A nanobody against a transcriptional regulator from Alcaligenaceae

A tyrosine on one of the target's helices sat in the middle of this binding site, offering both an aromatic ring to pack against and a hydroxyl for hydrogen bonds. The target was a transcriptional regulator from Alcaligenaceae, possibly just one domain of it, and the binder was a 120-residue nanobody (VHH). All structures and effects on binding described here were computed, and none has been tested by experiment.

Target sequence: MEKLKLEALAAYVKAKRGRLTDLAKGLGVSDSYLSQMISGERPMDPTYCVAIEKLTKGKVPRASCRPLDGHVIWSKPVRAPRASMTSEASA

Starting nanobody: EVQLVESGGGLVQPGGSLRLSCTTSTSISRFNVMGWYRQAPGKQRELVASIFKKGVIVYADSMKGRFTISRDNARNTVFLEMNNLTTEDTAVYYCNAKRLTPSDEEYSYWGQGTQVTVSS

Predicted structure:
């Protein structure tokens, strides 16, 4: 089966008129392209998930845009603690 | 038709810096996303950084704070500034550009890659 409807993103765009169009503009895609990603008809690329989280100021977490495997994609550790001079924010 | 040419790779000592450039044969305004990926021997190609047409920037977690992506639209060039390099950053670095057609078809274009080697 293809990917499921992205419920968090769907709720975000439904909650306020113009959100779909604003988000699509920020991503550089058409409204239709974004709508297809939300409905599960088109795959949601992980890079777009991160951009969506950033554009929505955290209201739509990146893992919610990939509900089946986001926990794998973004659970990889940053380099070993000894090798890190600073903690990096998640992307 | 579309060509992406990477430059700026090379051999550098740990802790060193490099700046990669990717120049396109066409206006970068044609692309909705441009970015950098890398592939180390025996590993899968992984995202390093992307810049969206409207200015959103994305970094992979492990590169955040050490790498900076930027662009110069007038020169049709995207840059990757890499600082505090370690041997784990050794890889071939590829430029990528994505174009979305009016019929919602996405095309992806890749450069041939530039080698970055971090070795003492």
């Amino acid at each position: 089966m293809e990917k499921l409807k992205l419920e968090a993103l769907a709720a975000y765009v439904k909650a306020k008129r113009g959100r779909l169009t604003d988000l699509a503009k920020g991503l550089g895609v058409s409204d239709s392209y974004l709508s297809q990603m939300i409905s599960g008809e088109r795959p949601m690329d992980p890079t777009y998930c991160v951009a969506i989280e950033k554009l929505t100021k955290g209201k739509v977490p990146r893992a919610s845009c990939r509900p089946l495997d986001g926990h794998v994609i973004w659970s990889k550790p940053v380099r070993a603690p000894r090798a890190s001079m600073t903690s990096e924010a998640s992307a | 038709e579309v060509q992406l040419v990477e430059s700026g790779g090379g051999l550098v000592q740990p802790g060193g810096s490099l700046r990669l450039s990717c120049t396109t044969s066409t206006s970068i305004s044609r692309f909705n996303v441009m970015g950098w990926y890398r592939q180390a021997p025996g590993k899968q190609r992984e995202l390093v950084a992307s810049i969206f047409k409207k200015g959103v920037i994305v970094y992979a977690d492990s590169m955040k704070g050490r790498f900076t992506i930027s662009r110069d639209n007038a020169r049709n060039t995207v840059f990757l500034e890499m600082n505090n390099l370690t041997t784990e950053d050794t890889a071939v670095y590829y430029c990528n550009a994505k174009r979305l057609t009016p019929s919602d078809e996405e095309y992806s274009y890749w450069g041939q890659g530039t080698q970055v080697t971090v070795s003492s």

Numbering runs sequentially along each chain rather than by an antibody scheme. In the starting model, that tyrosine, Y48, was touched by all three CDRs, through N32, V33, F52 and E106. To one side, CDR2 lay across the target's L27 and the helical surface from T47 to L55. To the other, CDR3 met the target's V29, S30, Y33 and R42. The framework's D61 added a salt bridge to the target's R62. Every mutation below was made in the nanobody, on the best design so far.

1. The first round made K54->A in CDR2, where the lysine had packed against the target's G26. This variant was predicted to bind more tightly than the starting design, and it was carried forward. Alanine kept the G26 contact. Elsewhere, the binder's N32 gained a hydrogen bond to the backbone of the target's L27, while V33 came away from Y48. A glycine offers only backbone to rest on, so a methyl group may have been enough, and dropping the long, charged chain may have let the neighbouring loop settle.

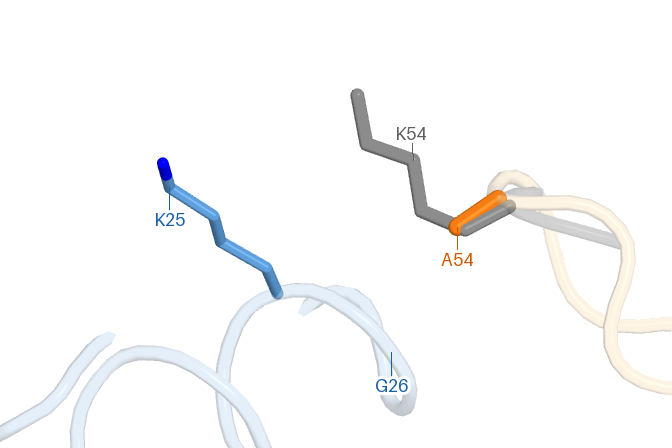
K54->A beside the target's K25 and G26, with the old side chain in gray, the new one in orange and target residues in blue. Each close-up shows one of several predicted models, with close polar atoms joined by dashes; the text counts only contacts that most of the models share.

2. Next came F52->H together with A54->L. The phenylalanine had lain against the target's L27, T47, Y48 and A51, and the alanine against G26. In this variant the modelled association was far weaker than in the best design so far, and the pair was dropped. No reliable binding pose emerged. Histidine is a smaller, more polar ring for a largely nonpolar patch, and leucine might have crowded the target's backbone, but the blame could not be divided between them.

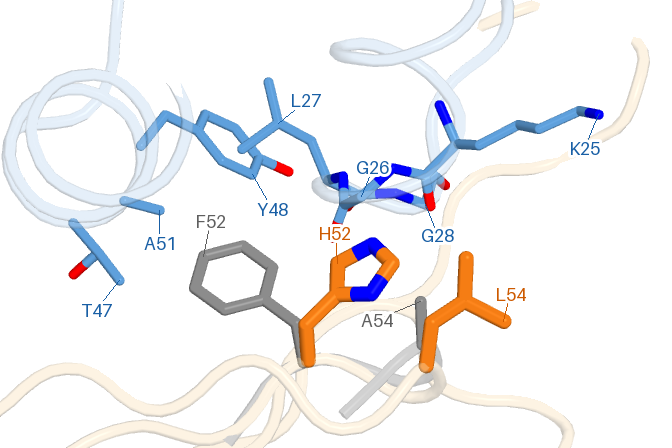
F52->H and A54->L, with the variant laid onto the earlier design's pose, near the target's G26, L27, T47, Y48 and A51.

3. In CDR3, L100->V shortened a side chain that had packed on the target's V29 and Y33. Relative to the best design so far, predicted binding improved, and the valine was kept. It held on to the same partners, and the binder's D104 picked up a hydrogen bond to the target's S32. The more compact side chain probably preserved the hydrophobic contact while letting the loop sit more comfortably against the target.

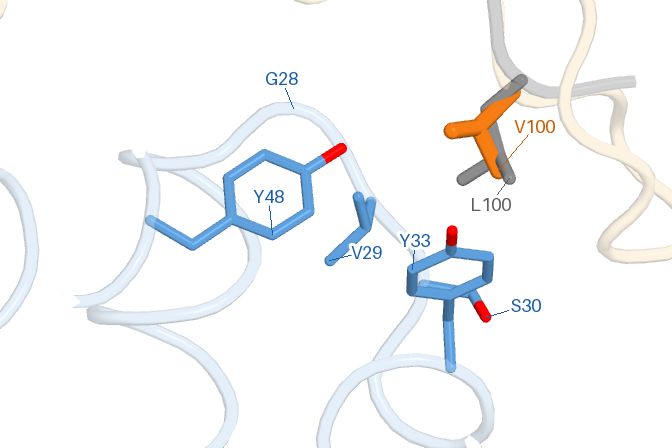
L100->V among the target's G28, V29, S30, Y33 and Y48.

4. This round paired S50->R with V58->A in CDR2. The serine had only grazed the target's T47, while the valine had rested on its V50 and A51. The likely effect was much weaker binding, and neither mutation was retained. The model could no longer place the nanobody with confidence. A bulky, charged arginine may not have fitted where serine did, and alanine would have given up nonpolar surface against the helix. Either could account for the result.

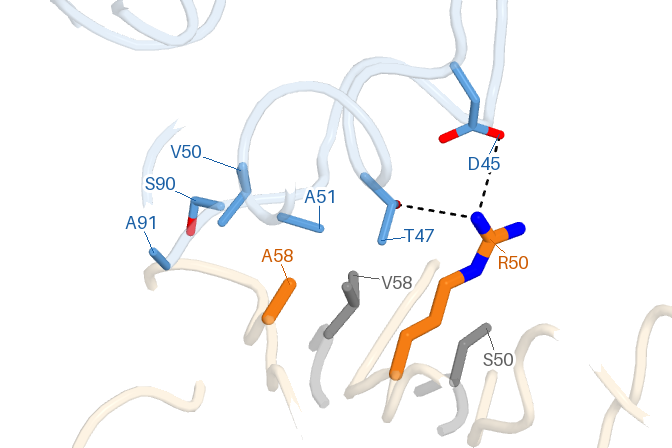
S50->R and V58->A, with the target's D45, T47, V50 and A51 among the residues drawn.

5. K53->R exchanged one basic residue for another at a CDR2 position that had no consistent contact with the target. Swapped into the best design so far, it made essentially no difference to predicted binding, so the lysine stayed. The arginine just brushed the target's G28. With the charge conserved and the side chain at the rim of the interface, there was presumably little to gain or lose.

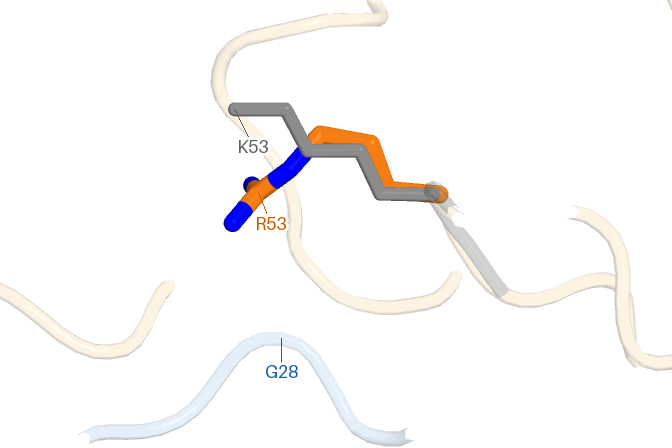
K53->R near the target's G28.

6. V100->I added one carbon to the valine lying on the target's V29 and Y33. The isoleucine variant was predicted to bind far less tightly than the best design so far and was set aside. It still touched V29 and Y33, but in CDR1, N32 lost its hydrogen bonds to the L27 backbone and Y48 and bonded to the backbone of G28 instead. Leucine, the same size as isoleucine, had coexisted with the bond to Y48, so shape seemed to matter as well as bulk. Extra length on a beta-branched side chain may have shifted the binder enough to displace N32.

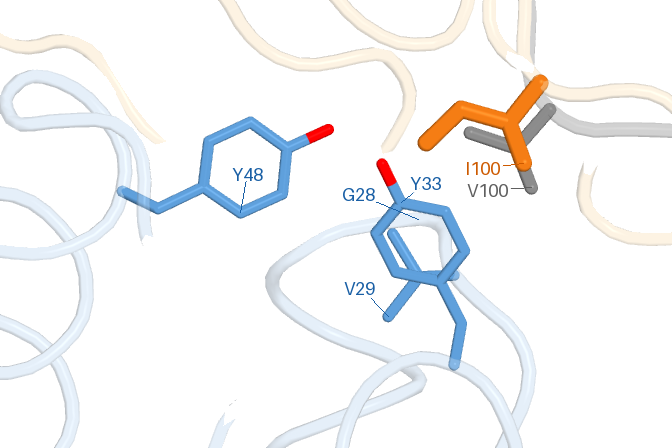
V100->I against the target's V29 and Y33, with G28 and Y48 also drawn.

7. Further along CDR3, S108->N replaced a serine that had no regular partner on the target. In this variant the modelled interaction was about as strong as before, and the mutation was not adopted. The asparagine found no partner either, as might be expected when one small polar residue replaces another away from the interface.

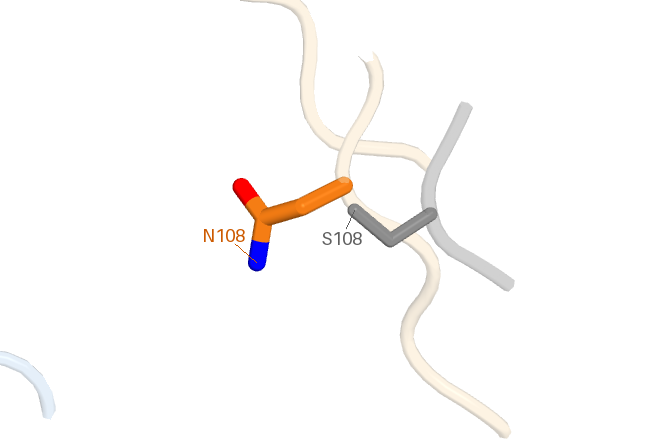
S108->N, with no target residue close enough to be drawn.

8. P102->R, also in CDR3, put a flexible, positively charged residue in place of a proline that had made no lasting target contact. Predicted binding remained about level with the best design so far, which kept its proline. The arginine did not engage the target. Apparently the loop could present its contact residues without the proline's rigidity, and a charge with no partner added nothing.

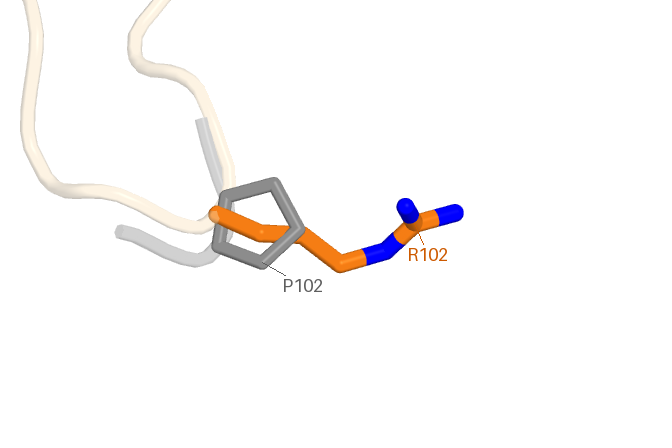
P102->R, with no target residue near enough to appear.

9. F52->Y added a hydroxyl to the ring that sat on the target's L27, T47, Y48 and A51. The expected effect was weaker binding, so phenylalanine was retained. Tyrosine still packed against L27, Y48 and A51, but it lost T47 and formed no hydrogen bond to the target in return. The patch seemed to accept an aromatic ring while having no use for a polar tip, which probably nudged the ring out of its best position.

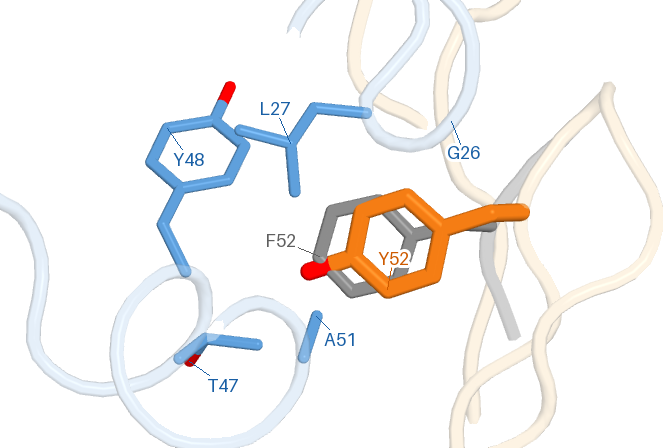
F52->Y among the target's G26, L27, T47, Y48 and A51.

10. A54->N introduced an amide where the binder's alanine had touched the target's G26. Placed in the best design so far, it sharply impaired predicted binding and was discarded. Yet the asparagine kept the G26 contact and even added a hydrogen bond to the backbone of the target's K25, so the contacts did not explain the loss. Size alone was an unlikely cause, given the longer lysine that was there originally. An added hydrogen bond was evidently no guarantee of a better design.

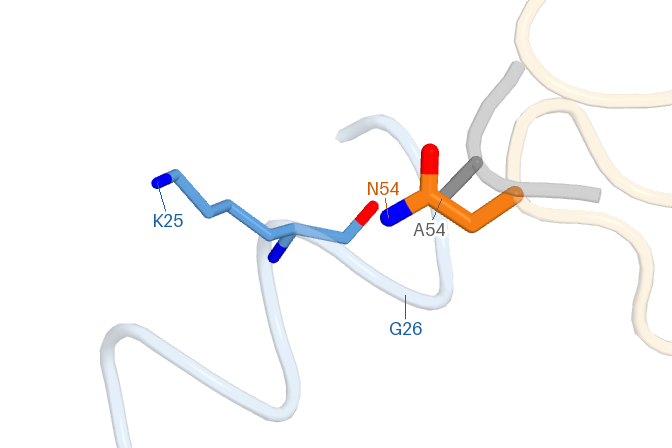
A54->N beside the target's K25 and G26.

11. This round combined K53->R with V56->L. The lysine had been largely free of the target, and the valine had packed on the target's A51 and L55. The double variant was predicted to bind about as tightly as the best design so far and was not taken forward. The arginine hydrogen-bonded to the G28 backbone, and the leucine extended its packing to the target's K54, but the binder's A54 lost touch with G26. These gains and losses may have cancelled. Since K53->R alone had been neutral, the leucine appeared to be at least tolerated.

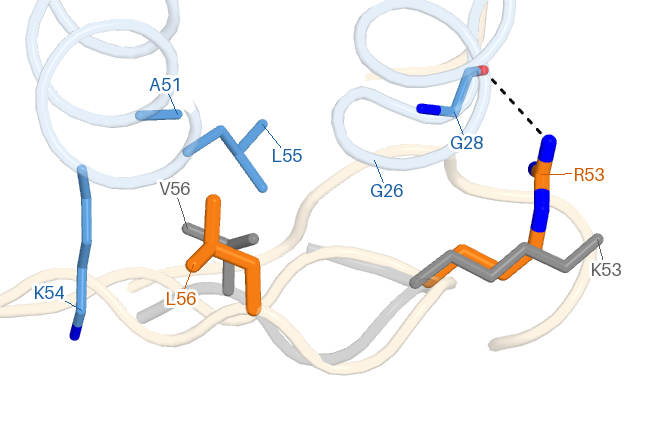
K53->R and V56->L near the target's G26, G28, A51, K54 and L55.

12. V56->L was then paired with V33->A in CDR1. V56 lay on the target's A51 and L55, whereas V33 had made no stable target contact since the first round. In this variant the computed association was stronger, and it became the best design so far, with both mutations kept. Leucine again covered the target's A51, K54 and L55, and the binder's A54 again left G26. A33 did not touch the target, but in CDR3, K98 now packed on Y48 and E106 on the target's Y33. Trimming the valine may have made room for that rearrangement. The contrast with the previous round pointed toward V33->A, although it was never tried alone and might have depended on the leucine.

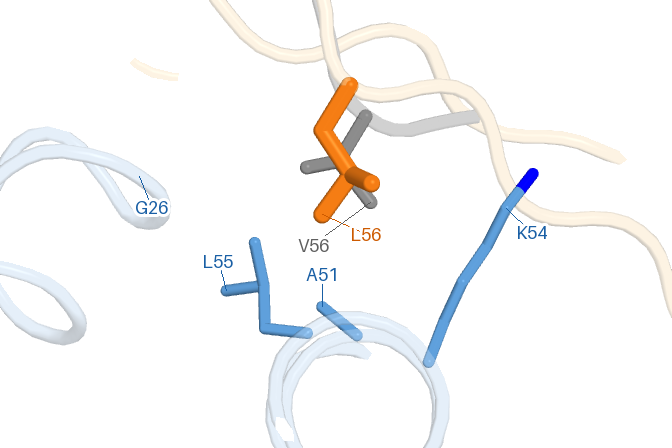
V56->L, one of this round's two mutations, with the target's G26, A51, K54 and L55.

13. F52->D put a short acidic side chain in place of the ring contacting the target's L27, T47, Y48 and A51. Relative to the best design so far, predicted binding deteriorated severely, and the mutation was rejected. There was no dependable pose to inspect. Aspartate would have removed most of the packing surface and pressed a charge against a mainly nonpolar patch, consistent with the milder penalty for tyrosine's hydroxyl.

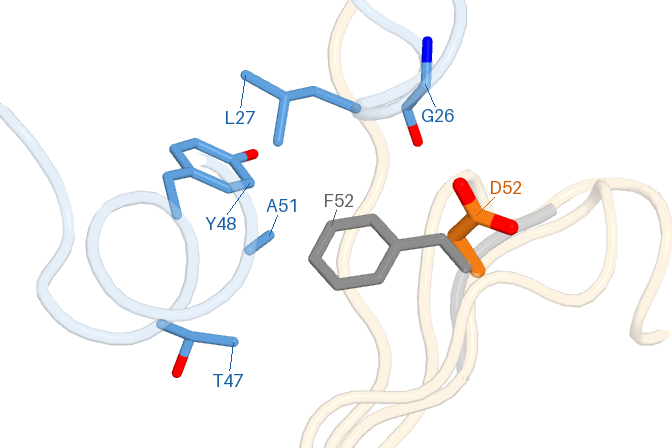
F52->D, with the variant laid onto the earlier design's pose, near the target's G26, L27, T47, Y48 and A51.

14. N32->H changed the CDR1 residue that packed on the target's G28 and hydrogen-bonded to the L27 backbone and to Y48. The likely effect was a large loss of binding, so the asparagine stayed. Histidine retained only the packing on G28, and the binder's K98 also lost its contact with Y48. An imidazole can donate and accept hydrogen bonds, but here it probably could not put those groups where the small amide had put them.

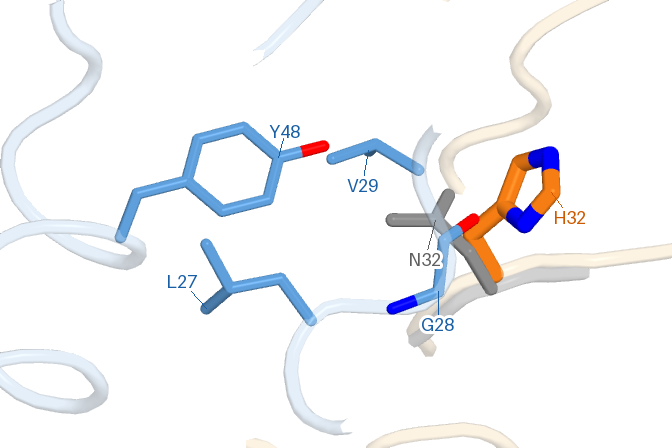
N32->H among the target's L27, G28, V29 and Y48.

15. N32->Q kept the amide that had linked the target's L27 backbone to Y48, but set it one methylene further out. Introduced into the best design so far, it greatly weakened predicted binding and was not kept. Glutamine packed on G28 and bonded to that residue's backbone in place of the original partners. The binder's K98 came off Y48, and V100 came off V29. Taken with histidine, this suggested that the position needed asparagine's exact reach, and that a mismatch disturbed CDR3 as well.

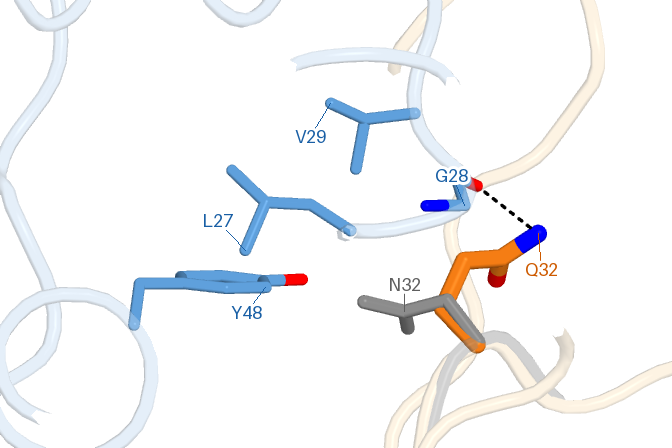
N32->Q, with the old binder laid onto the new pose, near the target's L27, G28, V29 and Y48.

16. L56->K placed a positive charge where leucine had covered the target's A51, K54 and L55. The lysine variant was predicted to bind far less tightly than the best design so far, and leucine was retained. No convincing complex was obtained. Valine and leucine had both suited this greasy stretch of helix, whereas lysine would probably have packed poorly and brought its charge close to the target's own K54.

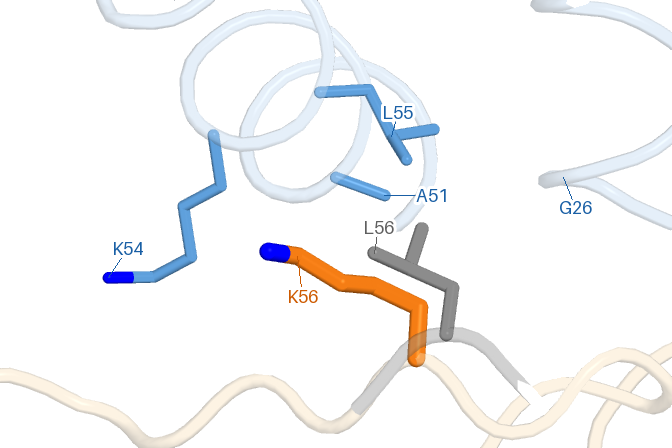
L56->K near the target's G26, A51, K54 and L55.

The best design overall was the one from round 12, carrying V33->A, K54->A, V56->L and L100->V. It was predicted to bind far better than the starting nanobody, and its interface was modelled with confidence.

Final nanobody: EVQLVESGGGLVQPGGSLRLSCTTSTSISRFNAMGWYRQAPGKQRELVASIFKAGLIVYADSMKGRFTISRDNARNTVFLEMNNLTTEDTAVYYCNAKRVTPSDEEYSYWGQGTQVTVSS

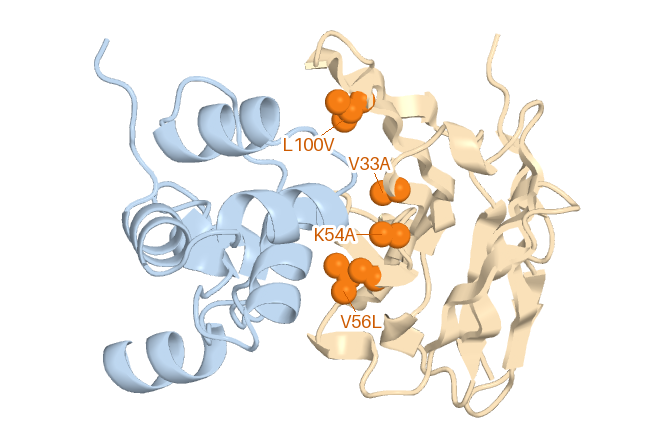
The whole final complex, with the target in pale blue, the binder in pale orange and the side chains that differ from the start as orange spheres.

What the predictions favored against this target was a well-fitted nonpolar face bordered by precisely placed polar groups. On the binder, that meant phenylalanine at 52 against the target's L27, T47, Y48 and A51, and an aliphatic residue at 56 on the adjoining helical surface, with V58 alongside. It also meant asparagine at 32 bridging the L27 backbone and Y48, and a compact valine at 100 on V29 and Y33. Alanine was preferred at 54 and, at least in company with L56, at 33.

Around that core, the final model had the binder's Y37 hydrogen-bonded to T47, the I57 backbone to the target's K54, D104 to S30 and R42, and E106 to Y33. Salt bridges joined D61 to the target's R62 and K98 to its D45, though E106 also lay near that like-charged aspartate. None of these binder residues was varied, so their individual worth remained unknown, while the mutations tried at 53, 102 and 108 made little difference. The predictions argued against polar or charged groups at 52, lysine at 56, larger replacements for N32, isoleucine at 100, asparagine at 54, and arginine at 50 combined with alanine at 58.